# Reshaping a nanobody against an Acinetobacter ThiS family protein

The target, a ThiS family protein from Acinetobacter: MAEIKIKIETYGVIERHLPKDLILSCIENGLVAEILKQISDRYPDSLKSLDRCACAIGDEIISRHQKLSKDCTLVLLSPVAGG

The starting nanobody: QVQLQESGGGLVQAGGSLRLSCAVSGIISSVDDHYWYRQAPGKQRELVAIIISGGRAIYADSAKGRFTISRDNTKNTVYLQMDNLKPEDTAVYYCNALIRDTDYWGQGTQVTVSS

The two are predicted to dock like this:
Amino acid sequence: MAEIKIKIETYGVIERHLPKDLILSCIENGLVAEILKQISDRYPDSLKSLDRCACAIGDEIISRHQKLSKDCTLVLLSPVAGG
Amino acid sequence: QVQLQESGGGLVQAGGSLRLSCAVSGIISSVDDHYWYRQAPGKQRELVAIIISGGRAIYADSAKGRFTISRDNTKNTVYLQMDNLKPEDTAVYYCNALIRDTDYWGQGTQVTVSS
Repeated sequence: MAEIKIKIETYGVIERHLPKDLILSCIENGLVAEILKQISDRYPDSLKSLDRCACAIGDEIISRHQKLSKDCTLVLLSPVAGG
Repeated sequence: QVQLQESGGGLVQAGGSLRLSCAVSGIISSVDDHYWYRQAPGKQRELVAIIISGGRAIYADSAKGRFTISRDNTKNTVYLQMDNLKPEDTAVYYCNALIRDTDYWGQGTQVTVSS
């Protein structure tokens, strides 16, 4: 089990900072937070939006501390009212 | 200008249901995304449900299976159907809409679930 593909979908403000059809690779069981760091490293203008966005897989909001174990679509949704 | 007005909150017994509405007025374009948040006393505001363009719904773990977000574009209104309510659902519920990259917020509606 080497790498998994993560397709990025965006909704809201973050759409204007990231390309459509963005696909990333990570090692199996990588954290959502690590995927977000890869994105912000490539697209620095997205950093503020990424810090505020909600993350989801399927129809469920997920934590940035969650590990990704298989190919999936990671949905990034902004705005998010932080606590 | 754009205004959001929540309604449908109130007092309900555990196991009961409420339907919240968020009416959007003053709009000159379609609403892109709608969000429902809630904030209990002494807690941080948390995201409960999202409906995005195309009608896809996304839920927090605490809401999945009990709450349903929906949208009626002919009335510019978003709903949160809340079933099997629990005391921990007690909070002020806020709707939020993204319209042409601008966030708009309602003033909130109180939901109180008693045992």

Residues are numbered sequentially along each chain, not by an antibody scheme. Nothing here is measured: all structures and effects on binding are computed predictions.

The site spans several of the target's strands and adjoining loops. At the start, the nanobody's CDR2 lies on target Tyr11, Ile61 and Leu77 and pairs with the backbone of target Asp59 and Ile61. CDR1 and the framework meet target Pro79, while CDR3 reaches target Gly12 and Arg16. Each design is built on the best so far, the incumbent, and compared with it.

## 1. Is the target predicted to be bound less tightly after Y59H?

Yes, far less tightly. Binder Tyr59, in CDR2, forms backbone-to-backbone hydrogen bonds with target Asp59 and Ile61, but with histidine the model cannot place the nanobody reliably. Histidine offers the same backbone groups, so the contacts do not explain the loss. Perhaps the larger, less polar tyrosine ring holds this segment in position. The starting design remains the incumbent.

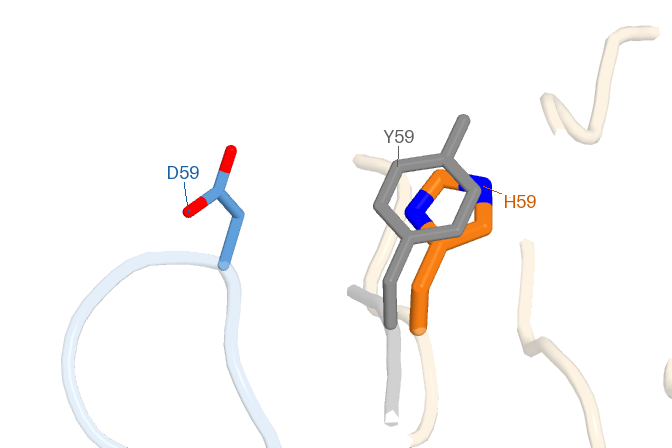
Y59H beside target Asp59, with the old side chain gray, the new one orange and target residues blue, as in all the close-ups. Throughout, dashed lines are the polar contacts of just the one model drawn; the description keeps to bonds found in a majority of the models.

## 2. What happens to predicted binding if we go with Y35I+L98I?

It gets weaker. In the incumbent, CDR1's Tyr35 rests against target Pro79 and CDR3's Leu98 against target Gly12. The variant has no dependable binding mode. Aromatic rings stack well on proline, so losing one could matter, but either replacement may be responsible. Neither is kept.

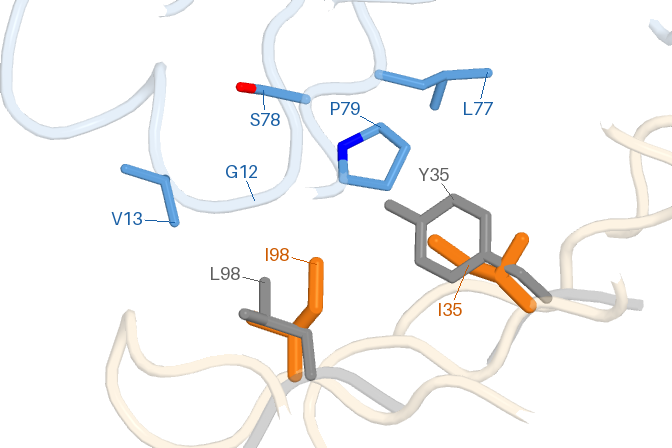
Y35I+L98I with target Gly12, Val13, Leu77, Ser78 and Pro79.

## 3. Would A57I+D103R make a stronger or a weaker candidate in the model?

Much weaker, it seems. Binder Ala57, in CDR2, only grazes target Asp59, and binder Asp103, in CDR3, only grazes target Pro79. With a bulkier residue at one and the opposite charge at the other, no convincing complex emerges. Such faint original contacts cannot tell us which replacement hurts, and both are dropped.

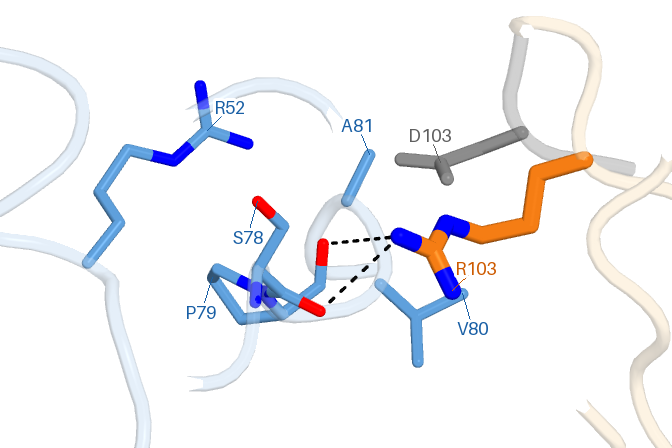
D103R with target Arg52 and Ser78 through Ala81.

## 4. If Y59N were made, would predicted binding suffer?

Yes, severely. Asparagine could in principle maintain binder Tyr59's backbone pairing with target Asp59 and Ile61, yet the nanobody's placement again becomes uncertain. Together with the histidine result, this suggests that a smaller polar side chain supports this part of CDR2 poorly. Tyrosine stays.

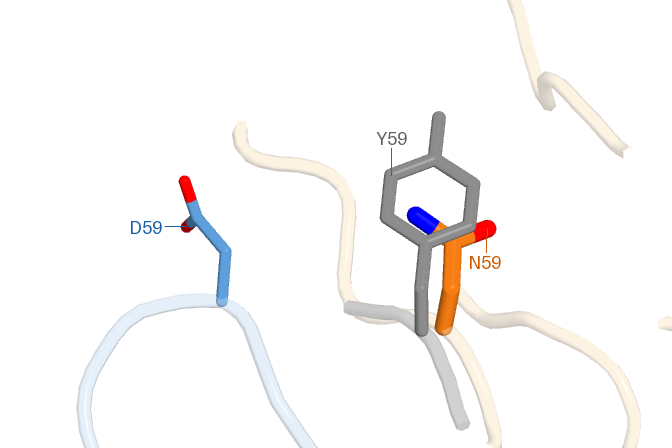
Y59N beside target Asp59.

## 5. Say we engineer L98F+D103Y into the binder: a predicted gain, loss or no real change?

A gain. In CDR3, Phe98 keeps leucine's contact with target Gly12 and extends to target Val13. Where binder Asp103 merely brushed target Pro79, Tyr103 lies against target Val13, Ser78 and Ala81 and hydrogen-bonds to that serine. Rings plausibly cover this uncharged patch better, though the credit cannot be divided between them. This design becomes the incumbent.

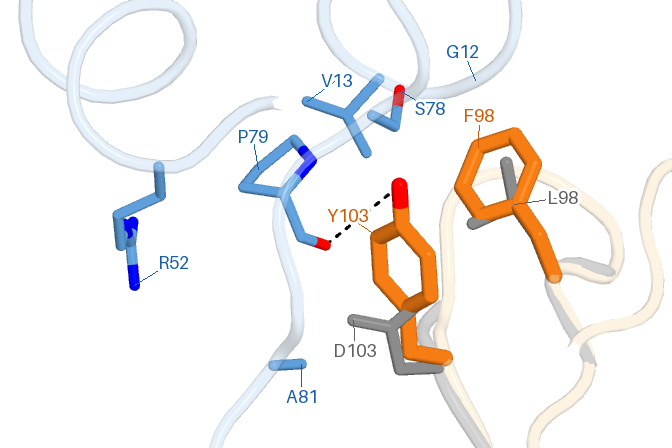
L98F+D103Y with target Gly12, Val13, Arg52, Ser78, Pro79 and Ala81.

## 6. Is the target expected to be held less tightly after Y103F?

Yes, less tightly. Removing the hydroxyl from binder Tyr103 costs the hydrogen bond to target Ser78. The ring also leaves target Val13 and settles along the target's Ser78 to Ala81 stretch. Since it still finds plenty to touch, the likely lesson is that this position benefits from a polar anchor as well as a ring. Tyr103 is retained.

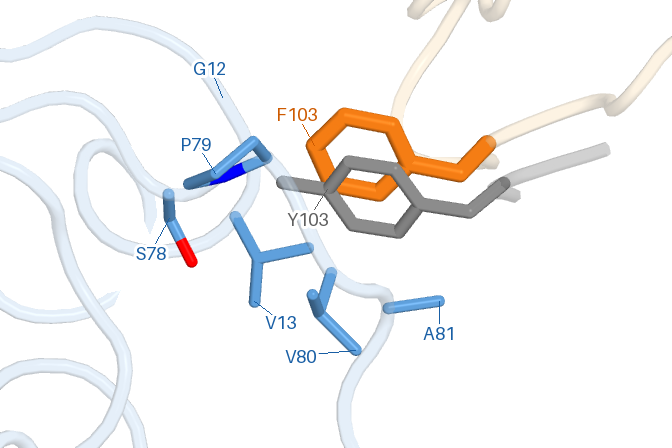
Y103F with target Gly12, Val13 and Ser78 through Ala81.

## 7. What does S53R do to modelled binding?

It improves it. Binder Ser53, in CDR2, has no lasting contact with the target. Arginine is long enough to lie against target Tyr11 and form a salt bridge with target Glu15. These additions appear to outweigh the loss of binder Asp33's hydrogen bond to the backbone of target Gly12. Arg53 joins the incumbent.

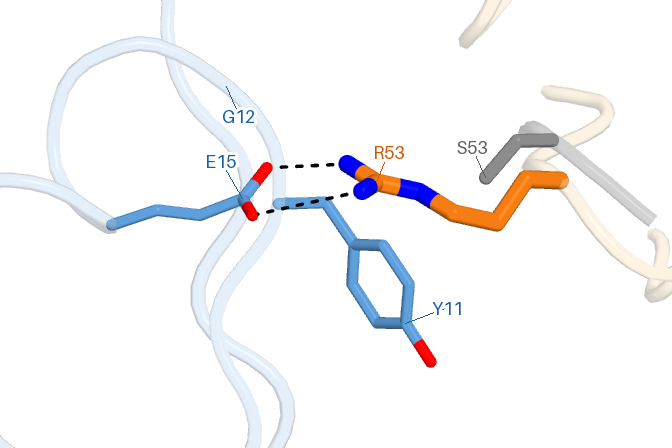
S53R with target Tyr11, Gly12 and Glu15.

## 8. Is I50L+F98R predicted to be a stronger or a weaker candidate?

Weaker. In CDR2, Leu50 touches target Leu77 just as isoleucine does. In CDR3, Arg98 keeps target Gly12 but gives up phenylalanine's contact with target Val13, and it gains no salt bridge. A charge on this nonpolar spot is a plausible cause, although I50L may contribute. Binder Asp33 no longer sits near the like-charged target Glu15, but that is evidently not enough. The incumbent stands.

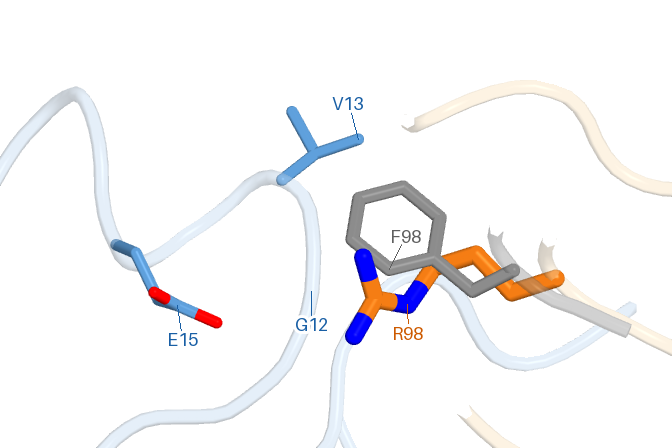
F98R with target Gly12, Val13 and Glu15.

## 9. If D33M+I58F were made, would computed binding suffer?

No, it would improve greatly. In CDR1, an aspartate close to the negative target Glu15 gives way to Met33, which nestles against target Tyr11 and Leu77. In CDR2, Phe58 retains isoleucine's contacts with target Ala56, Asp59 and Leu77, trading target Glu60 for Ile61 and Val75. Both replacements suit a hydrophobic strand surface, and this design does not separate their effects.

The wider interface shifts too. Binder Tyr35 gains a hydrogen bond to the backbone of target Pro79 and touches target Val80, while binder Tyr37 bonds to the backbone of target Ala81. Binder Arg53 loses target Tyr11 and Glu15, and binder Phe98 leaves target Gly12. This is the new incumbent.

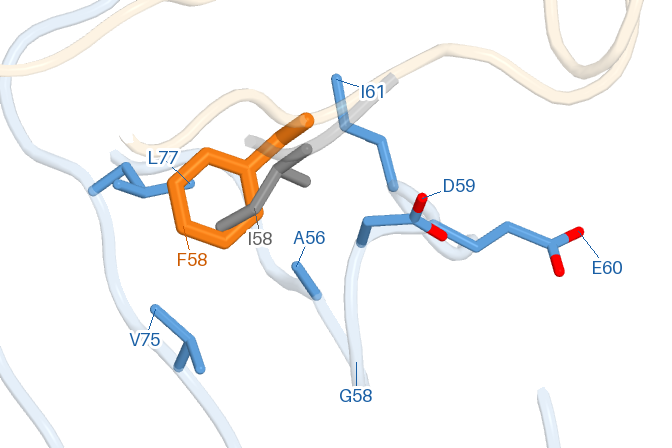
I58F with target Ala56, Gly58 through Ile61, Val75 and Leu77.

## 10. Say we introduce Y59F: a predicted gain, loss or no real change?

No real change. Binder Phe59 preserves the backbone pairing with target Asp59 and Ile61. Elsewhere, binder Tyr103 picks up target Ala81 and binder Asp101 loses its salt bridge to target Arg16. Set beside histidine and asparagine, tried in an earlier background, this suggests that the six-membered ring matters here and the hydroxyl is dispensable. The incumbent keeps Tyr59.

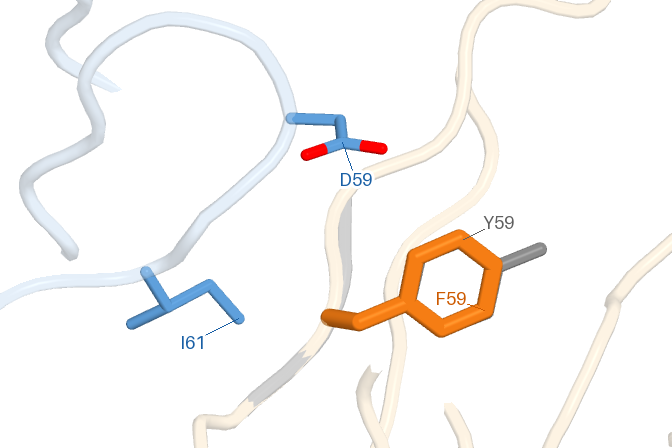
Y59F with target Asp59 and Ile61.

## 11. Does the model have the target bound less tightly after M33I+F98L?

No, about equally tightly. Binder Ile33 holds target Tyr11 but lacks methionine's reach to target Leu77. Binder Leu98 touches target Gly12 in place of phenylalanine's Val13 and Pro79, and binder Arg56 loses its hydrogen bond to the backbone of target Gly58. Both positions remain hydrophobic, which may be why the pair is tolerated. It brings no advantage and is not carried forward.

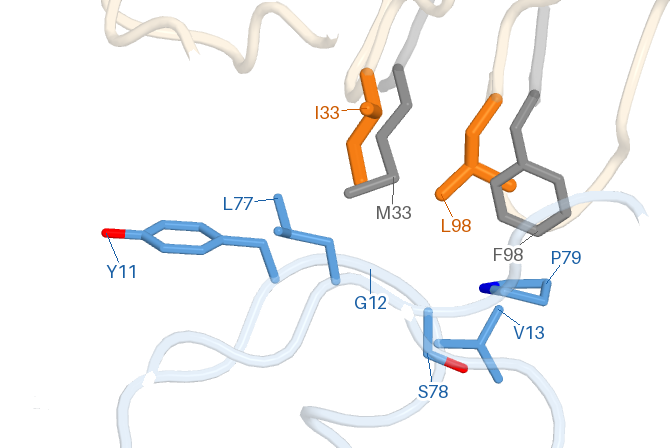
M33I+F98L with target Tyr11 through Val13 and Leu77 through Pro79.

## 12. What happens to expected binding with Y35S+R56W?

It weakens. Binder Ser35 hardly reaches target Pro79, losing tyrosine's backbone hydrogen bond there and its contact with target Val80. In CDR2, Arg56 forms a salt bridge with target Glu9 and hydrogen-bonds to target Tyr11 and the Gly58 backbone, whereas tryptophan finds no stable partner. Binder Trp105 also leaves target Ala81. New contacts from binder Phe98 to target Gly12 and binder Tyr103 to the target's Ser78 backbone do not compensate. Either replacement could account for the loss, and neither is adopted.

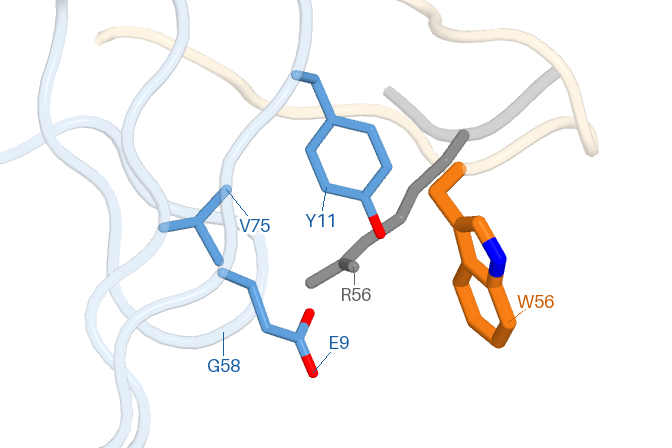
R56W with target Glu9, Tyr11, Gly58 and Val75.

## 13. Would D101S give a stronger or a weaker candidate, as modelled?

Neither; it seems equivalent. CDR3's Asp101 forms a salt bridge with target Arg16, which serine only skims, while binder Tyr103 gains contact with target Ala81. A salt bridge exposed to water often contributes little, and that may be the case here. Asp101 stays.

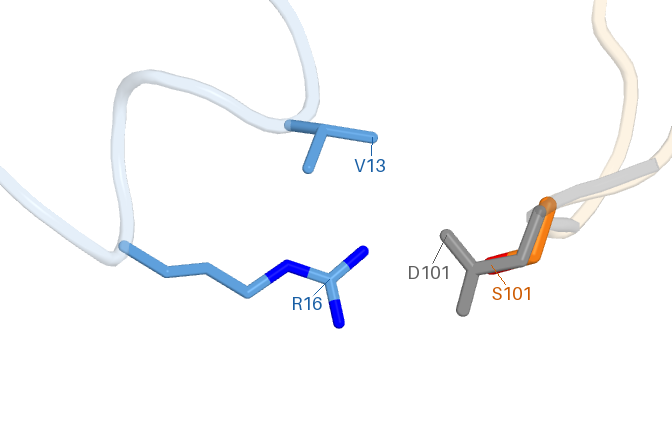
D101S with target Val13 and Arg16.

## 14. If I52S+I99V were made, would predicted binding suffer?

No, it would improve. In CDR2, Ser52 still touches target Tyr11, and binder Phe58 now reaches that ring too, perhaps because the smaller serine leaves room. In CDR3, neither isoleucine nor valine at position 99 holds a contact, though an indirect effect is possible. Binder Tyr59 also closes against target Asp59. The predicted gain comes despite binder Asp32 approaching the like-charged target Glu15 and binder Asp101 losing target Arg16. Both replacements enter the incumbent.

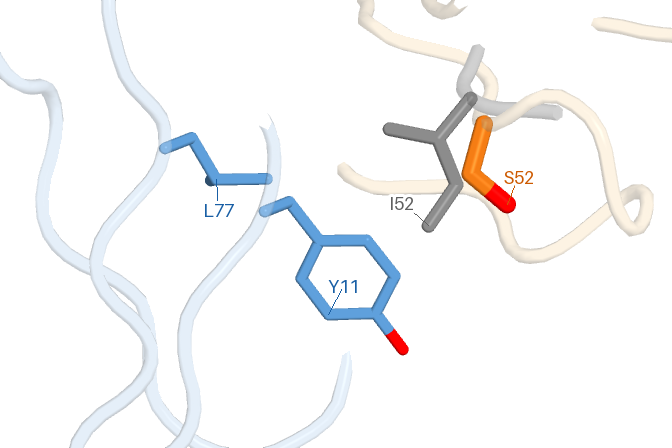
I52S with target Tyr11 and Leu77.

## 15. Say we put F58L into the binder: a computed gain, loss or no real change?

A large loss. Binder Leu58 still touches target Ala56, Asp59, Ile61, Val75 and Leu77, but not Tyr11, which binder Arg56 now lies against. Binder Tyr35 stops resting on target Pro79, and binder Asp32 moves away from target Glu15. With so many contacts preserved, the size of the drop suggests that the broad ring fills this surface better than a branched chain. Phe58 is kept.

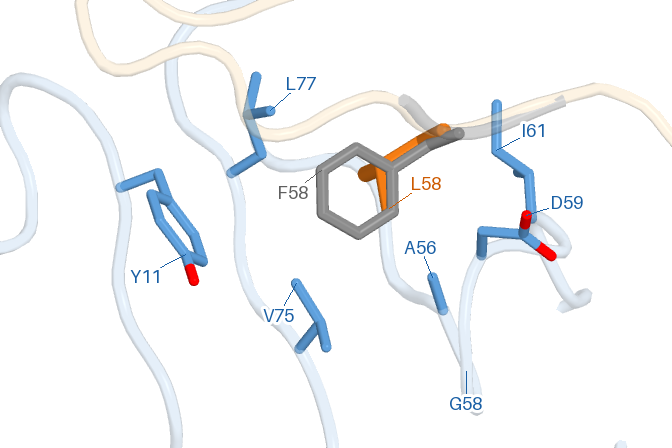
F58L with target Tyr11, Ala56, Gly58, Asp59, Ile61, Val75 and Leu77.

## 16. Is the target predicted to be held less tightly after Y35I+Y59V?

Yes, far less tightly. Binder Tyr35 grips target Pro79 and Val80, while binder Tyr59 pairs with the backbone of target Asp59 and Ile61. With both rings replaced by short branched chains, the model settles on no trustworthy arrangement. This fits the earlier losses involving each position, without showing which matters more. The incumbent is unchanged.

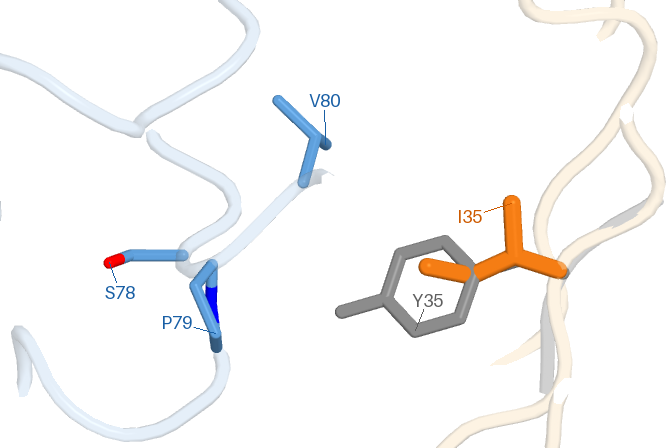
Y35I, with the variant laid onto the incumbent's pose, beside target Ser78, Pro79 and Val80.

## 17. What happens to modelled binding if we go with Y35W?

It gets weaker. Binder Trp35 lies on target Val80 and Ala81, giving up tyrosine's contact and backbone hydrogen bond with target Pro79. Binder Tyr103 also loses its hydrogen bond to the target's Val80 backbone. Among other shifts, binder Tyr37 bonds to the backbone of target Gly82 and binder Leu47 meets target Val80. The larger ring seems to displace the target's tail, so being aromatic is apparently not enough. Tyr35 remains.

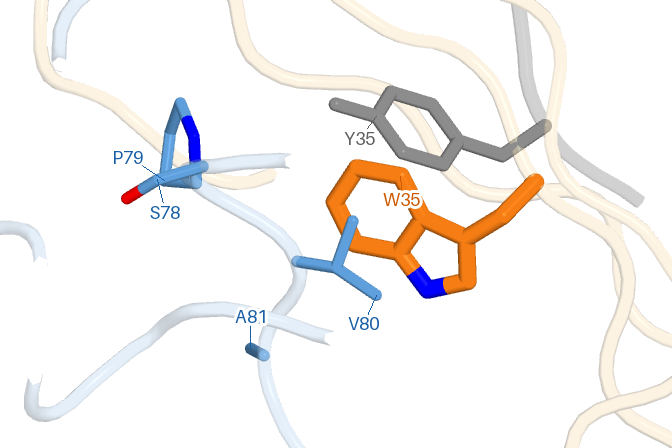
Y35W with target Ser78 through Ala81.

## What does this target want from a binder?

The best overall is design 14, which carries D33M+I52S+S53R+I58F+L98F+I99V+D103Y. It has a confidently modelled interface and is predicted to bind far better than the start.

Its sequence: QVQLQESGGGLVQAGGSLRLSCAVSGIISSVDMHYWYRQAPGKQRELVAIISRGGRAFYADSAKGRFTISRDNTKNTVYLQMDNLKPEDTAVYYCNAFVRDTYYWGQGTQVTVSS

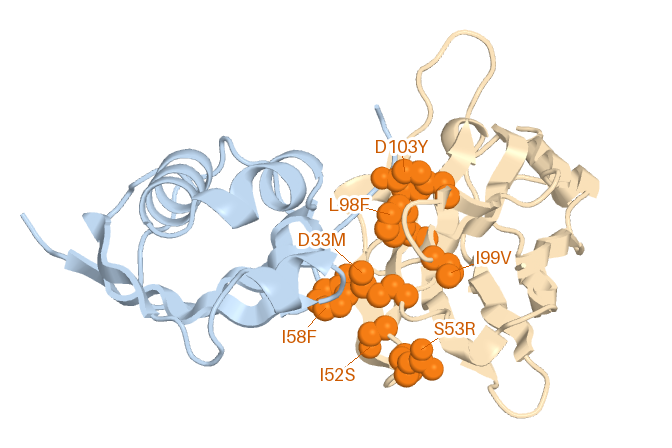
The whole final complex, with the target pale blue, the binder pale orange and side chains that differ from the start shown as orange spheres.

The predictions favor hydrophobic cover over target Tyr11, Ala56, Ile61, Val75 and Leu77. Binder Phe58 is central to it, flanked by Leu47, Ile50 and a nonpolar residue at 33. A small residue at binder 52 may help the ring fit. Next door, binder 59 does best with tyrosine or phenylalanine, its backbone paired with target Asp59 and Ile61.

Along the target's Pro79 to Ala81 tail, the predictions favor tyrosines that both pack and hydrogen-bond to exposed backbone, at binder 35, 37 and 103, with a hydrophobic residue at 98. Binder Arg56 suits target Glu9, although it is never changed alone. Arg53 helps on arrival but later loses its contacts, and the salt bridge from binder 101 appears optional.

The single replacements to avoid in these models are histidine or asparagine at binder 59, leucine at 58, tryptophan at 35 and phenylalanine at 103. Smaller residues at 35 and arginine at 98 or 103 are also suspect, but appear only in paired replacements.